The target was the ferric uptake regulation protein.

Target sequence: MTRQTHANQCPLEELSLNAIVELLRRNGMRITRNRIRIIDTLLRAEKPLSLDEIQTRTGAADYATVFRVMTVLENLQVAQKVNLNRSCSYYELVNPKQHYDHIICTECGRVTLMIDSCPAEKVERKIEKRYGFSDIRHSLEFFGKCRECS

Starting binder sequence: HPPDFIEDLAEILLDFIEDFKKIAKKYPDEEGDKPIIKLNIEDLKTGEKKLNVELKRDAKTDKVLMTLTNGGETMEVIQ

The predicted pose of the binder on its target:
Amino acid sequence: MTRQTHANQCPLEELSLNAIVELLRRNGMRITRNRIRIIDTLLRAEKPLSLDEIQTRTGAADYATVFRVMTVLENLQVAQKVNLNRSCSYYELVNPKQHYDHIICTECGRVTLMIDSCPAEKVERKIEKRYGFSDIRHSLEFFGKCRECS
Amino acid sequence: HPPDFIEDLAEILLDFIEDFKKIAKKYPDEEGDKPIIKLNIEDLKTGEKKLNVELKRDAKTDKVLMTLTNGGETMEVIQ
């Protein structure tokens, strides 16, 4: 086993509406207008979104549809959960060309992407070796004050 | 996944704790009771083996409190 690139496990070459739609279709999902709107909302987002925020920005999809799309996207490794120290799960699309961790401002709540070497990679490799896991993913969040709040 | 493996996971994290401490020092947080770092790990193949880790810096001692949760089991380590 070696999933040695930490960039991500995303099966896509690039994030685009067409690429995501085709992947979903190949995996048995019917592509409806509302599901396209959900994907487009995620593509346009500049920060992670909760299921409620996705639903609100999409406008026409019900909560169950949003939940189902996000579950499939997460299982296909095209989306991932982000822990923002809040009571609900937040989601973002996985960029196949970059791995990034999140830096969260403790004063204003702004989310910044950290595109540096990830310290969790060593932990993941050790867990994979010791327990024989494959296809491990993580979310890693750092908390501090942003420049504007410093 | 078995709850009785949380101690082994804690050992693995402790092997790399200094890497996490170096990152934590880059971001000033003057209060010692907030999480500095949250790490969540899961096995995508099975959807199991979830590990949640919170690292908090003790402003008084510069030590790090590590809180690990696996399923319903919780463990705390001071390093």
């Amino acid at each position: 086993m070696t999933r040695q690139t930490h960039a991500n496990q995303c099966p896509l070459e690039e994030l685009s509406l067409n690429a995501i739609v085709e992947l979903l279709r190949r995996n048995g999902m019917r592509i409806t207008r509302n599901r396209i709107r959900i994907i487009d909302t995620l593509l346009r987002a500049e920060k992670p979104l909760s299921l409620d925020e996705i639903q609100t920005r999409t406008g026409a999809a019900d909560y169950a549809t949003v939940f189902r799309v996000m579950t499939v996207l997460e299982n296909l490794q095209v989306a991932q959960k982000v822990n923002l120290n809040r009571s609900c799960s937040y989601y973002e699309l996985v960029n196949p060309k970059q791995h990034y961790d999140h830096i969260i401002c403790t004063e204003c709540g702004r989310v910044t992407l950290m595109i540096d070497s990830c310290p969790a990679e060593k932990v993941e490799r050790k867990i994979e070796k010791r327990y024989g896991f494959s296809d491990i993913r993580h979310s890693l969040e750092f908390f501090g004050k942003c420049r504007e709040c410093s | 996944h078995p709850p009785d493996f949380i101690e082994d996971l804690a050992e693995i994290l402790l092997d790399f704790i200094e890497d996490f401490k170096k990152i934590a020092k880059k971001y000033p947080d003057e209060e010692g009771d907030k999480p500095i770092i949250k790490l969540n790990i899961e096995d995508l193949k099975t959807g199991e083996k979830k590990l949640n880790v919170e690292l908090k810096r003790d402003a008084k001692t510069d030590k790090v409190l590590m809180t690990l949760t696996n399923g319903g089991e919780t463990m705390e380590v001071i390093q």

All structures and changes in binding were predicted computationally, and none was confirmed by measurement.

The first design scored p.Phe16Gln against the starting binder, which served as the initial reference. The predicted verdict was neutral. In the binder's first helix, Phe16 had rested against target Lys122, Val123 and Lys126. Glutamine kept Lys122 and Val123 but let go of Lys126, which suggested that a long polar side chain could stand in for the ring on this partly charged surface. Phe16 was retained.

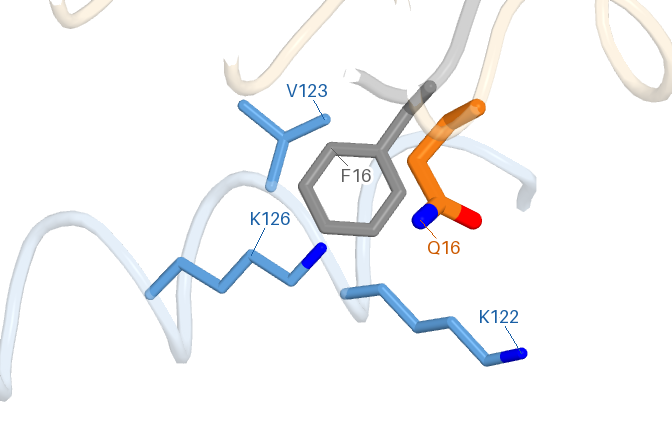
Close-up of p.Phe16Gln, with the old side chain in gray, the new one in orange, and target Lys122, Val123 and Lys126 in blue. Throughout, dashed lines are the polar contacts of just the one model drawn; the text goes by what most predictions agree on, which may be fewer bonds.

The binder was changed by p.Pro35Ala, with no net effect on predicted binding. Proline and alanine alike only grazed target Phe143 from the loop leading into the binder's first strand, while binder Phe20 lost its contact with target Val123. Proline's rigidity appeared dispensable here, but removing it offered nothing, and the reference stood.

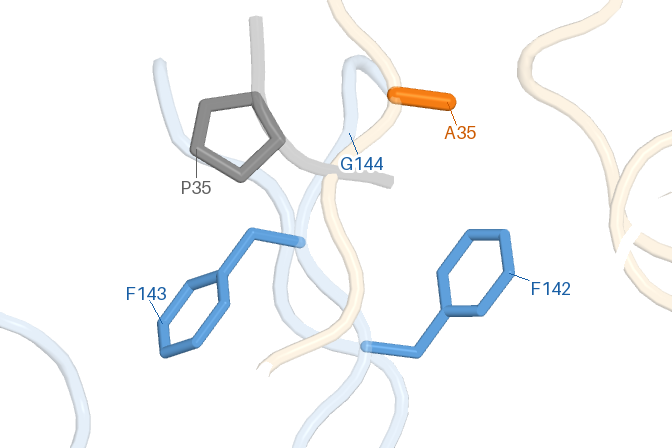
The p.Pro35Ala change beside target Phe142, Phe143 and Gly144, with the old binder laid onto the new pose.

Scoring p.Glu42Phe suggested unchanged binding to the target. Glu42, in the binder's first strand, had formed a backbone hydrogen bond with target Arg137. Phenylalanine preserved it and added packing against target Arg137 and His138. Elsewhere, binder Glu30 came close to the like charge of target Glu107, although whether that offset the extra packing was unclear. The change was dropped.

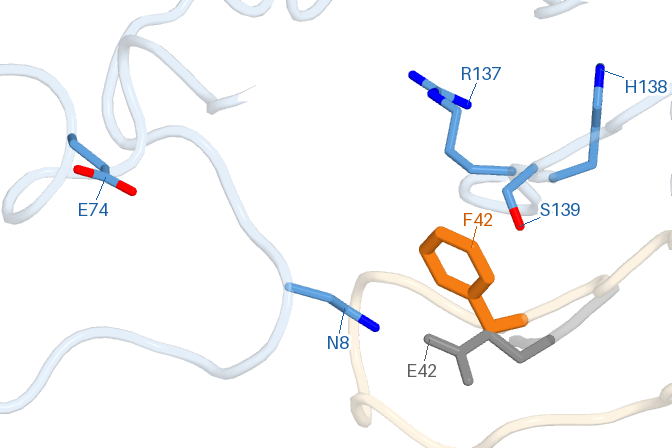
The p.Glu42Phe change, with target residues including Arg137, His138 and Ser139.

What p.Lys45Leu did to modelled binding was leave it as it was. From a binder loop, lysine had only brushed target Ser134 and Asp135, whereas leucine settled against Asp135. A hydrocarbon side chain has little to gain from an acidic neighbour, which may explain why the closer fit went unrewarded. Lys45 stayed.

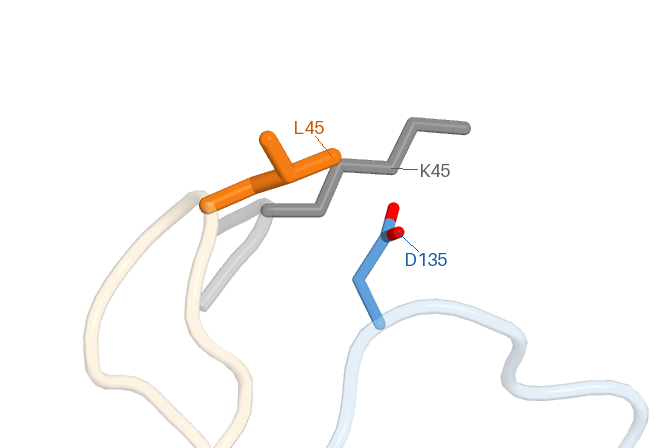
The p.Lys45Leu change beside target Asp135, with the old binder superimposed on the new pose.

Following p.Glu42Tyr, the target was expected to be bound about as well as by the reference. Like phenylalanine, tyrosine kept the backbone bond to target Arg137 and lay against Arg137 and His138. Binder Glu11 also gained a salt bridge to target Arg130. Since neither ring helped, the useful feature of this position was probably its backbone pairing, and glutamate was kept.

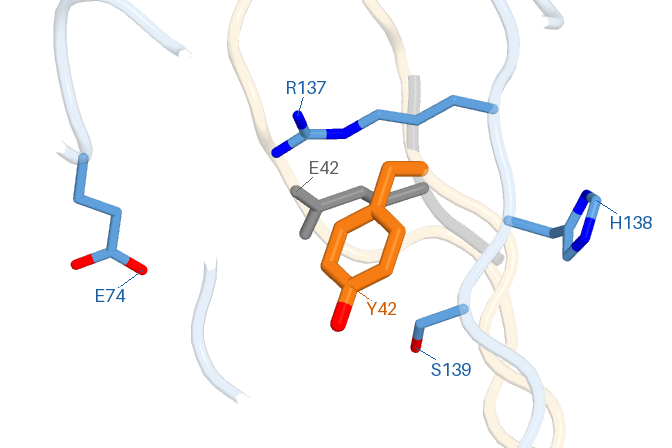
The p.Glu42Tyr change with target Glu74, Arg137, His138 and Ser139.

In the next design, p.Leu39Asn was predicted to make the binder bind the target worse. Leu39 had reached from the first strand to target His138 and Leu140. The asparagine design could not be placed reliably on the target, so its contacts could not be read. A plausible cause was the replacement of hydrophobic packing by a polar amide, which is costly to bury without hydrogen-bond partners. Leu39 was retained.

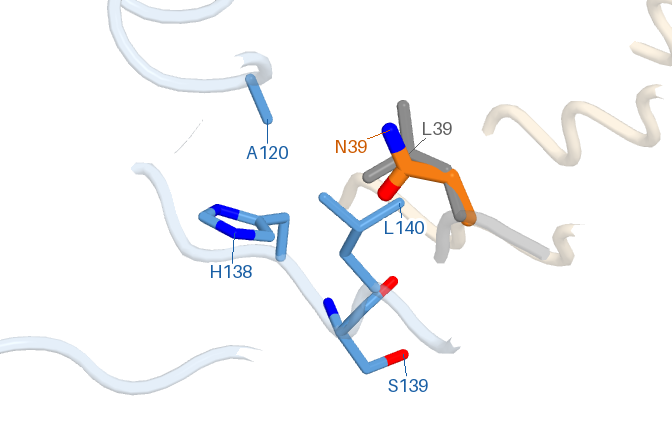
The p.Leu39Asn change with target Ala120, His138, Ser139 and Leu140.

When p.Glu31Met was scored, the predicted verdict was a large gain. Glu31, in the loop between the binder's first helix and first strand, had made no lasting contact with the target. Methionine nestled against target Ile103 and Phe142, and its backbone formed a hydrogen bond with that of target Lys145. Its flexible, nonpolar side chain probably suited a hydrophobic patch that a carboxylate could not use.

The pose also shifted. Binder Phe16 traded target Lys122 for Pro119, binder Phe20 left target Pro119 and Val123 for Phe142, and binder Tyr27 gained a hydrogen bond to target Asp116. Some of the benefit may therefore have come from this wider rearrangement. This design became the reference.

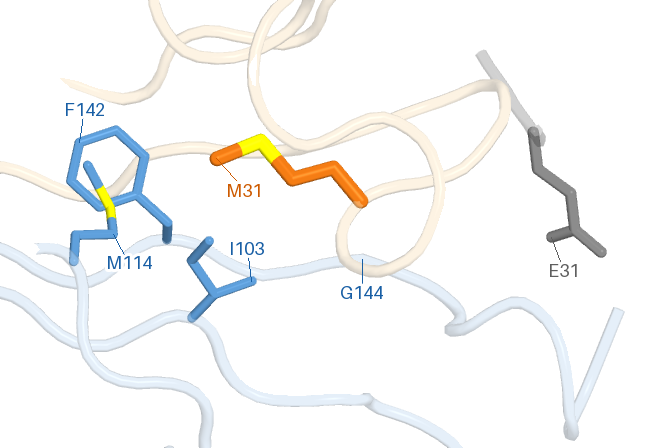
The p.Glu31Met change with target Ile103, Met114, Phe142 and Gly144, the old binder laid onto the new pose.

The new reference was changed by p.Asp43Thr, and no net effect on computed binding followed. At the end of the binder's first strand, aspartate had skimmed target Asp135 and Arg137, and threonine sat just as lightly on target Phe133, Asp135 and Ile136. Binder Leu9 picked up target Tyr131 while binder Leu44 lost target Ile136. This looked like an even exchange, and it was not carried forward.

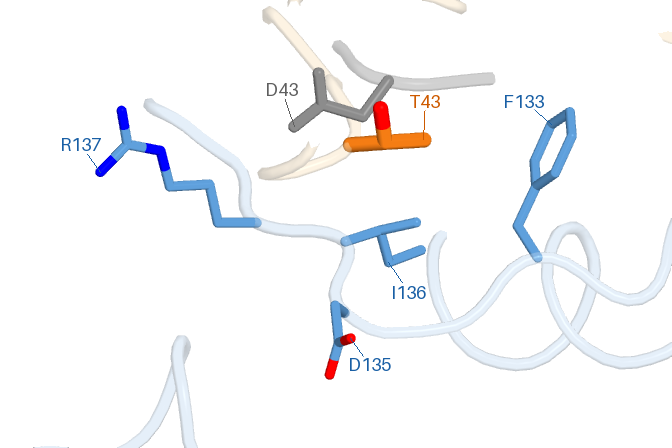
The p.Asp43Thr change near target Phe133, Asp135, Ile136 and Arg137.

Scoring p.Ile12Trp suggested no difference in predicted binding. From the binder's first helix, Ile12 had met Lys126, Ile127 and Arg130 on the target helix, and tryptophan kept all but Ile127. The salt bridge from binder Asp15 to target Lys126 disappeared, and binder Phe16 and Phe20 moved back toward their earlier partners. The interface seemed to accommodate the bulky ring without profiting from it, so Ile12 remained.

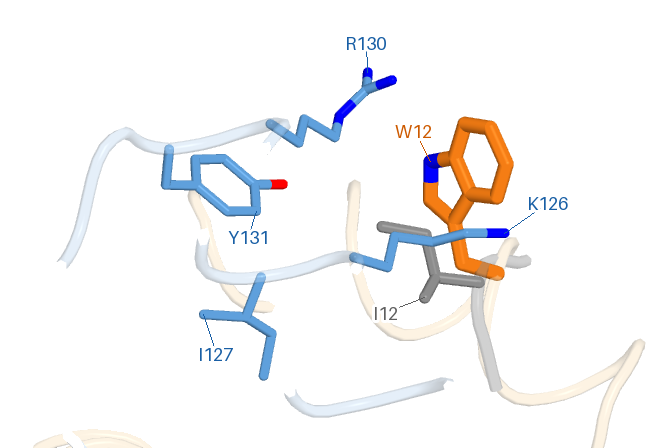
The p.Ile12Trp change with target Lys126, Ile127, Arg130 and Tyr131.

The effect of p.Ile23Leu was to leave predicted binding about where it was. Farther along the same binder helix, both isomers contacted target Met114, Pro119 and Phe142, and leucine also reached Asp116. A salt bridge between binder Asp8 and target Arg130 was lost. This largely nonpolar site apparently accepted either branching pattern, and the reference was unchanged.

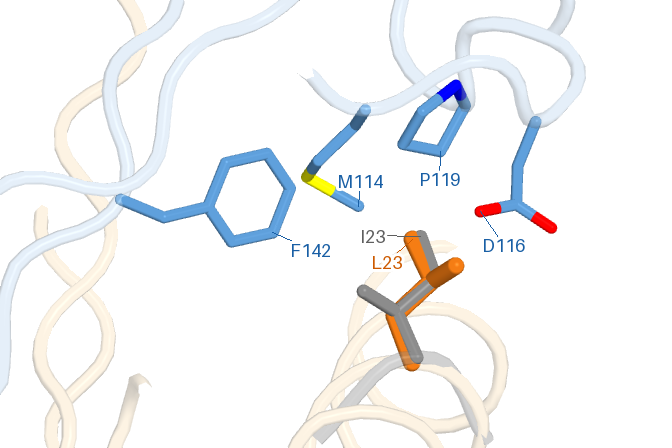
The p.Ile23Leu change among target Met114, Asp116, Pro119 and Phe142.

After p.Gly71Arg, the binder was expected to hold the target as well as the reference did. Neither residue at this loop position engaged the target consistently. Contacts appeared elsewhere, including a hydrogen bond from binder Lys38 to target Asn85 and a salt bridge from binder Lys45 to target Asp135, but they brought no evident advantage. Glycine was kept.

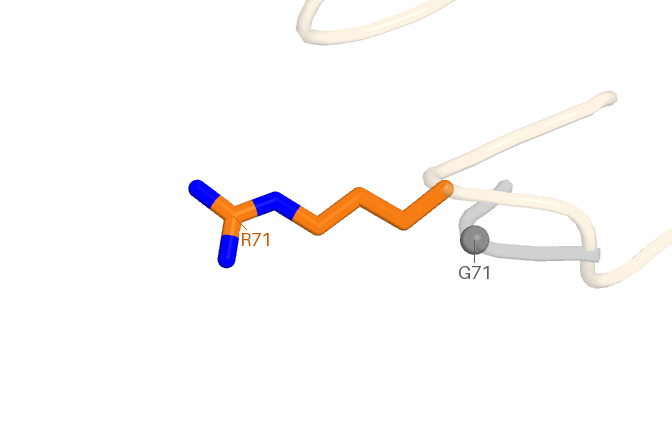
The p.Gly71Arg change, with no target residue close enough to be drawn.

According to the prediction, p.Lys49Leu made the binder bind the target better. This loop lysine had touched target Phe133 in the starting design but had no stable partner in the reference. Leucine lay against both Phe133 and Ile136 of the target, plausibly covering their nonpolar surfaces without bringing a charge near them. Binder Asp43 and Glu48 also closed on Phe133, and binder Ile41 reached target Val123.

The improvement came despite the loss of the salt bridge from binder Asp8 to target Arg130, and of packing from binder Ile37 and Leu44 to target Leu140 and Ile136, respectively. The design, now carrying Met31 and Leu49, became the reference.

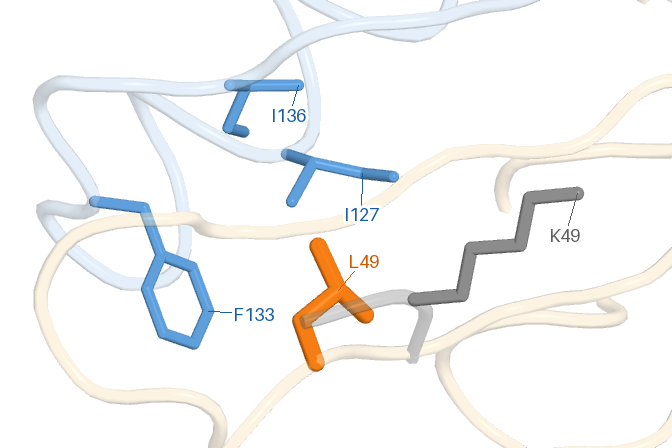
The p.Lys49Leu change with target Ile127, Phe133 and Ile136, the old binder superimposed on the new pose.

Next, p.Pro28Arg was scored, and the predicted verdict was a loss. Neither residue made a persistent target contact from the loop after the binder's first helix. Binder Asp19 gained packing with target Pro119, and binder Gly32 a backbone hydrogen bond with target Lys145, so the contacts did not explain the result. Proline may have helped shape the loop that presented Met31, and it was retained.

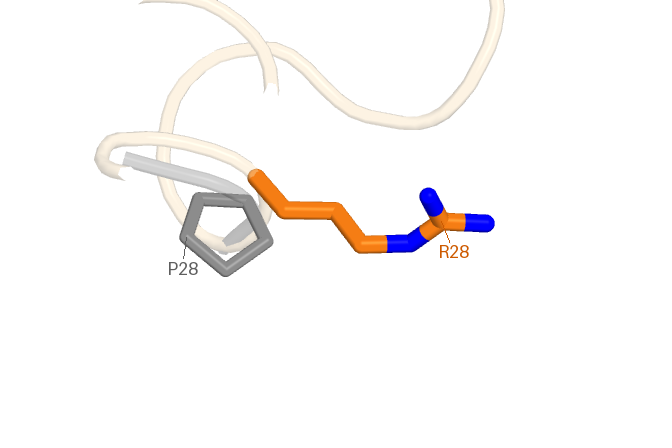
The p.Pro28Arg change, with no target residue near enough to appear.

The binder was changed by p.Leu44Pro, which had no net effect on modelled binding. Just beyond the first strand, proline kept leucine's packing against target Arg137 but lost the backbone hydrogen bond to target Asp135, consistent with its lack of an amide hydrogen. A new salt bridge from binder Glu42 to target Arg137 may have compensated. The change was set aside.

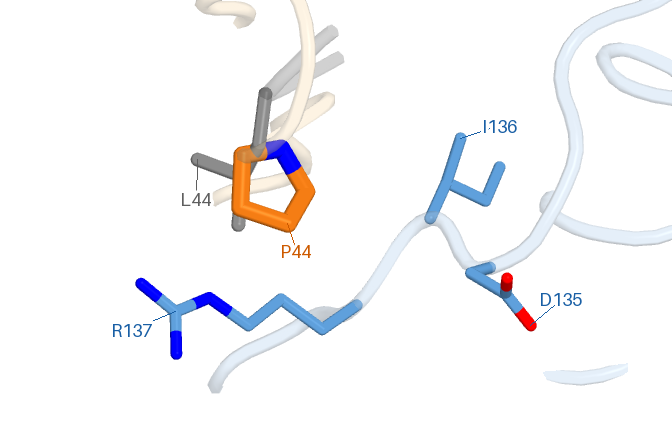
The p.Leu44Pro change beside target Asp135, Ile136 and Arg137.

Scoring p.Asp8Arg pointed to poorer predicted binding. Asp8, in the binder's first helix, had been hydrogen-bonded to target Tyr131, whereas arginine made only glancing contact with target Arg130 and Tyr131. Losing that bond and placing a positive charge near Arg130 were both likely liabilities. Added packing by binder Asp19 and Ile37 did not rescue the design, and Asp8 stayed.

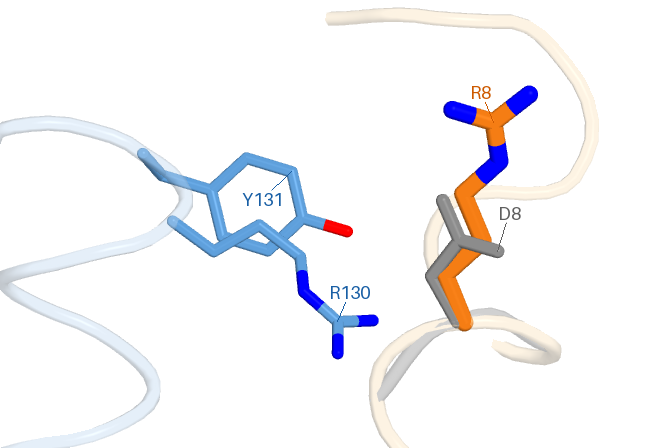
The p.Asp8Arg change with target Arg130 and Tyr131.

What p.Ile36Trp did to computed binding was weaken it. At the start of the binder's first strand, tryptophan kept the backbone hydrogen bond to target Phe143 and added packing against target Thr106 and Phe143. The contacts alone thus gave no reason for the decline. Isoleucine's beta-branched side chain favors a strand conformation and may have supported the pairing better. The reference stood.

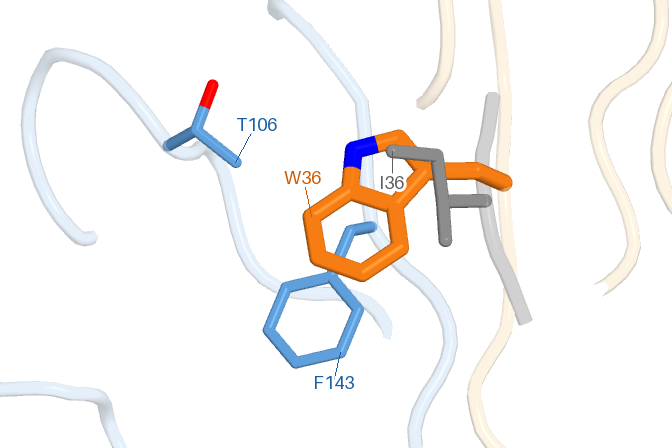
The p.Ile36Trp change beside target Thr106 and Phe143.

Following p.Leu13Ile, the target was expected to be bound worse than by the reference. Leu13 had pressed against target Val123 from the binder's first helix, but isoleucine scarcely reached it. As the two residues match in size and are similarly hydrophobic, shape was the likely cause, perhaps together with isoleucine's lower preference for helices. Leucine was kept.

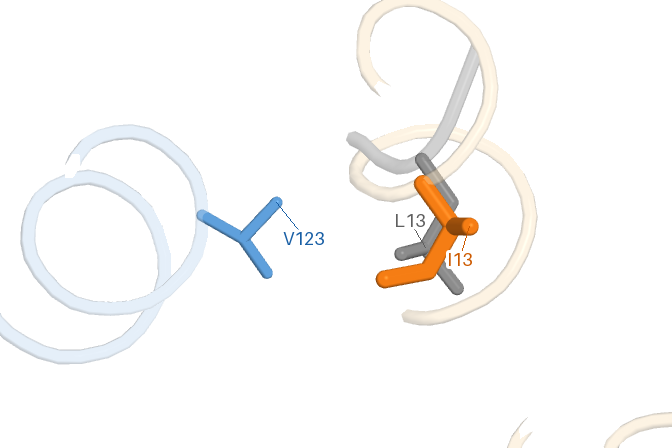
The p.Leu13Ile change with target Val123.

The change p.Tyr27Val was predicted to make the binder bind the target less well. Just past the binder's first helix, Tyr27 had covered target Ile103 and Met114 while hydrogen-bonding to Asp116. Valine kept Ile103 and met target Phe142, but gave up Met114 and the hydrogen bond. Among other shifts, binder Asp29 lost its backbone bond and packing with target Arg147. Tyrosine's reach and polar tip probably helped seat the whole loop, and it was retained.

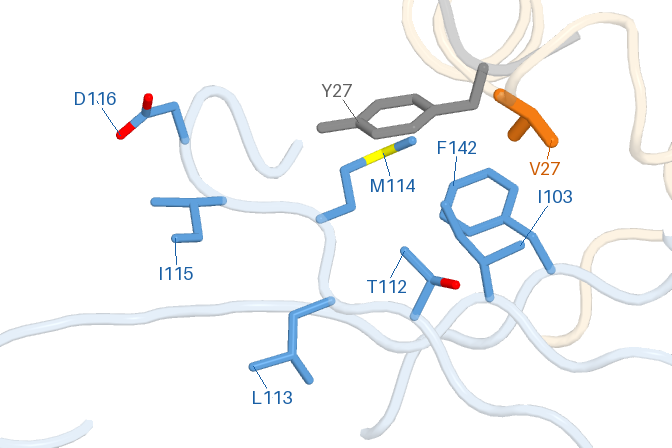
The p.Tyr27Val change, with target residues including Ile103, Met114, Asp116 and Phe142.

The best design overall was p.Glu31Met/p.Lys49Leu. It was predicted to bind far better than the starting binder, and its interface was modelled with confidence.

Final binder sequence: HPPDFIEDLAEILLDFIEDFKKIAKKYPDEMGDKPIIKLNIEDLKTGELKLNVELKRDAKTDKVLMTLTNGGETMEVIQ

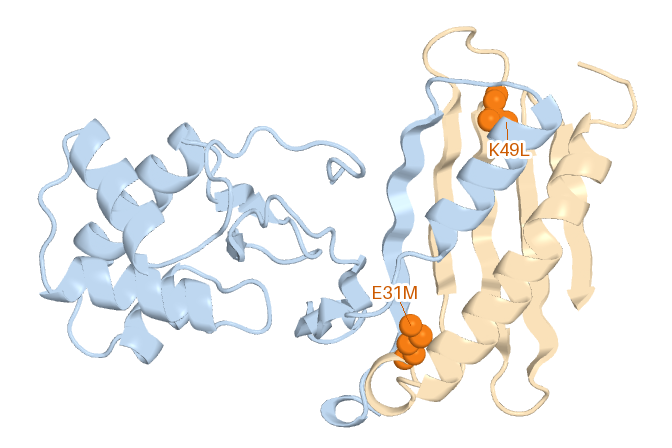
The whole final complex, with the target in pale blue, the binder in pale orange and the side chains changed by p.Glu31Met/p.Lys49Leu as orange spheres.

The predictions favored a binder that paired its backbone, from Ile36 to Leu44, with the target stretch from Asp135 to Phe143, and laid a helix along target Pro119 to Tyr131. The gains came from nonpolar side chains in the loops flanking the binder strand: methionine at position 31 for target Ile103 and Phe142, and leucine at 49 for target Phe133 and Ile136. Also favored were leucine at binder position 39 for target His138 and Leu140, leucine at 13 for target Val123, aspartate at 8 for target Tyr131, and tyrosine at 27 to span target Ile103, Met114 and Asp116. Binder Pro28 and Ile36 were worth keeping too, possibly for backbone shape.

Binder positions 12, 16, 23, 35, 42 to 45 and 71 tolerated the changes tried without benefit, and extra aromatic bulk earned nothing at 12 or 42. The choices to avoid, as far as the predictions went, were a small polar residue at 39, arginine at 8 or 28, tryptophan at 36, beta branching at 13, and a short side chain in place of Tyr27.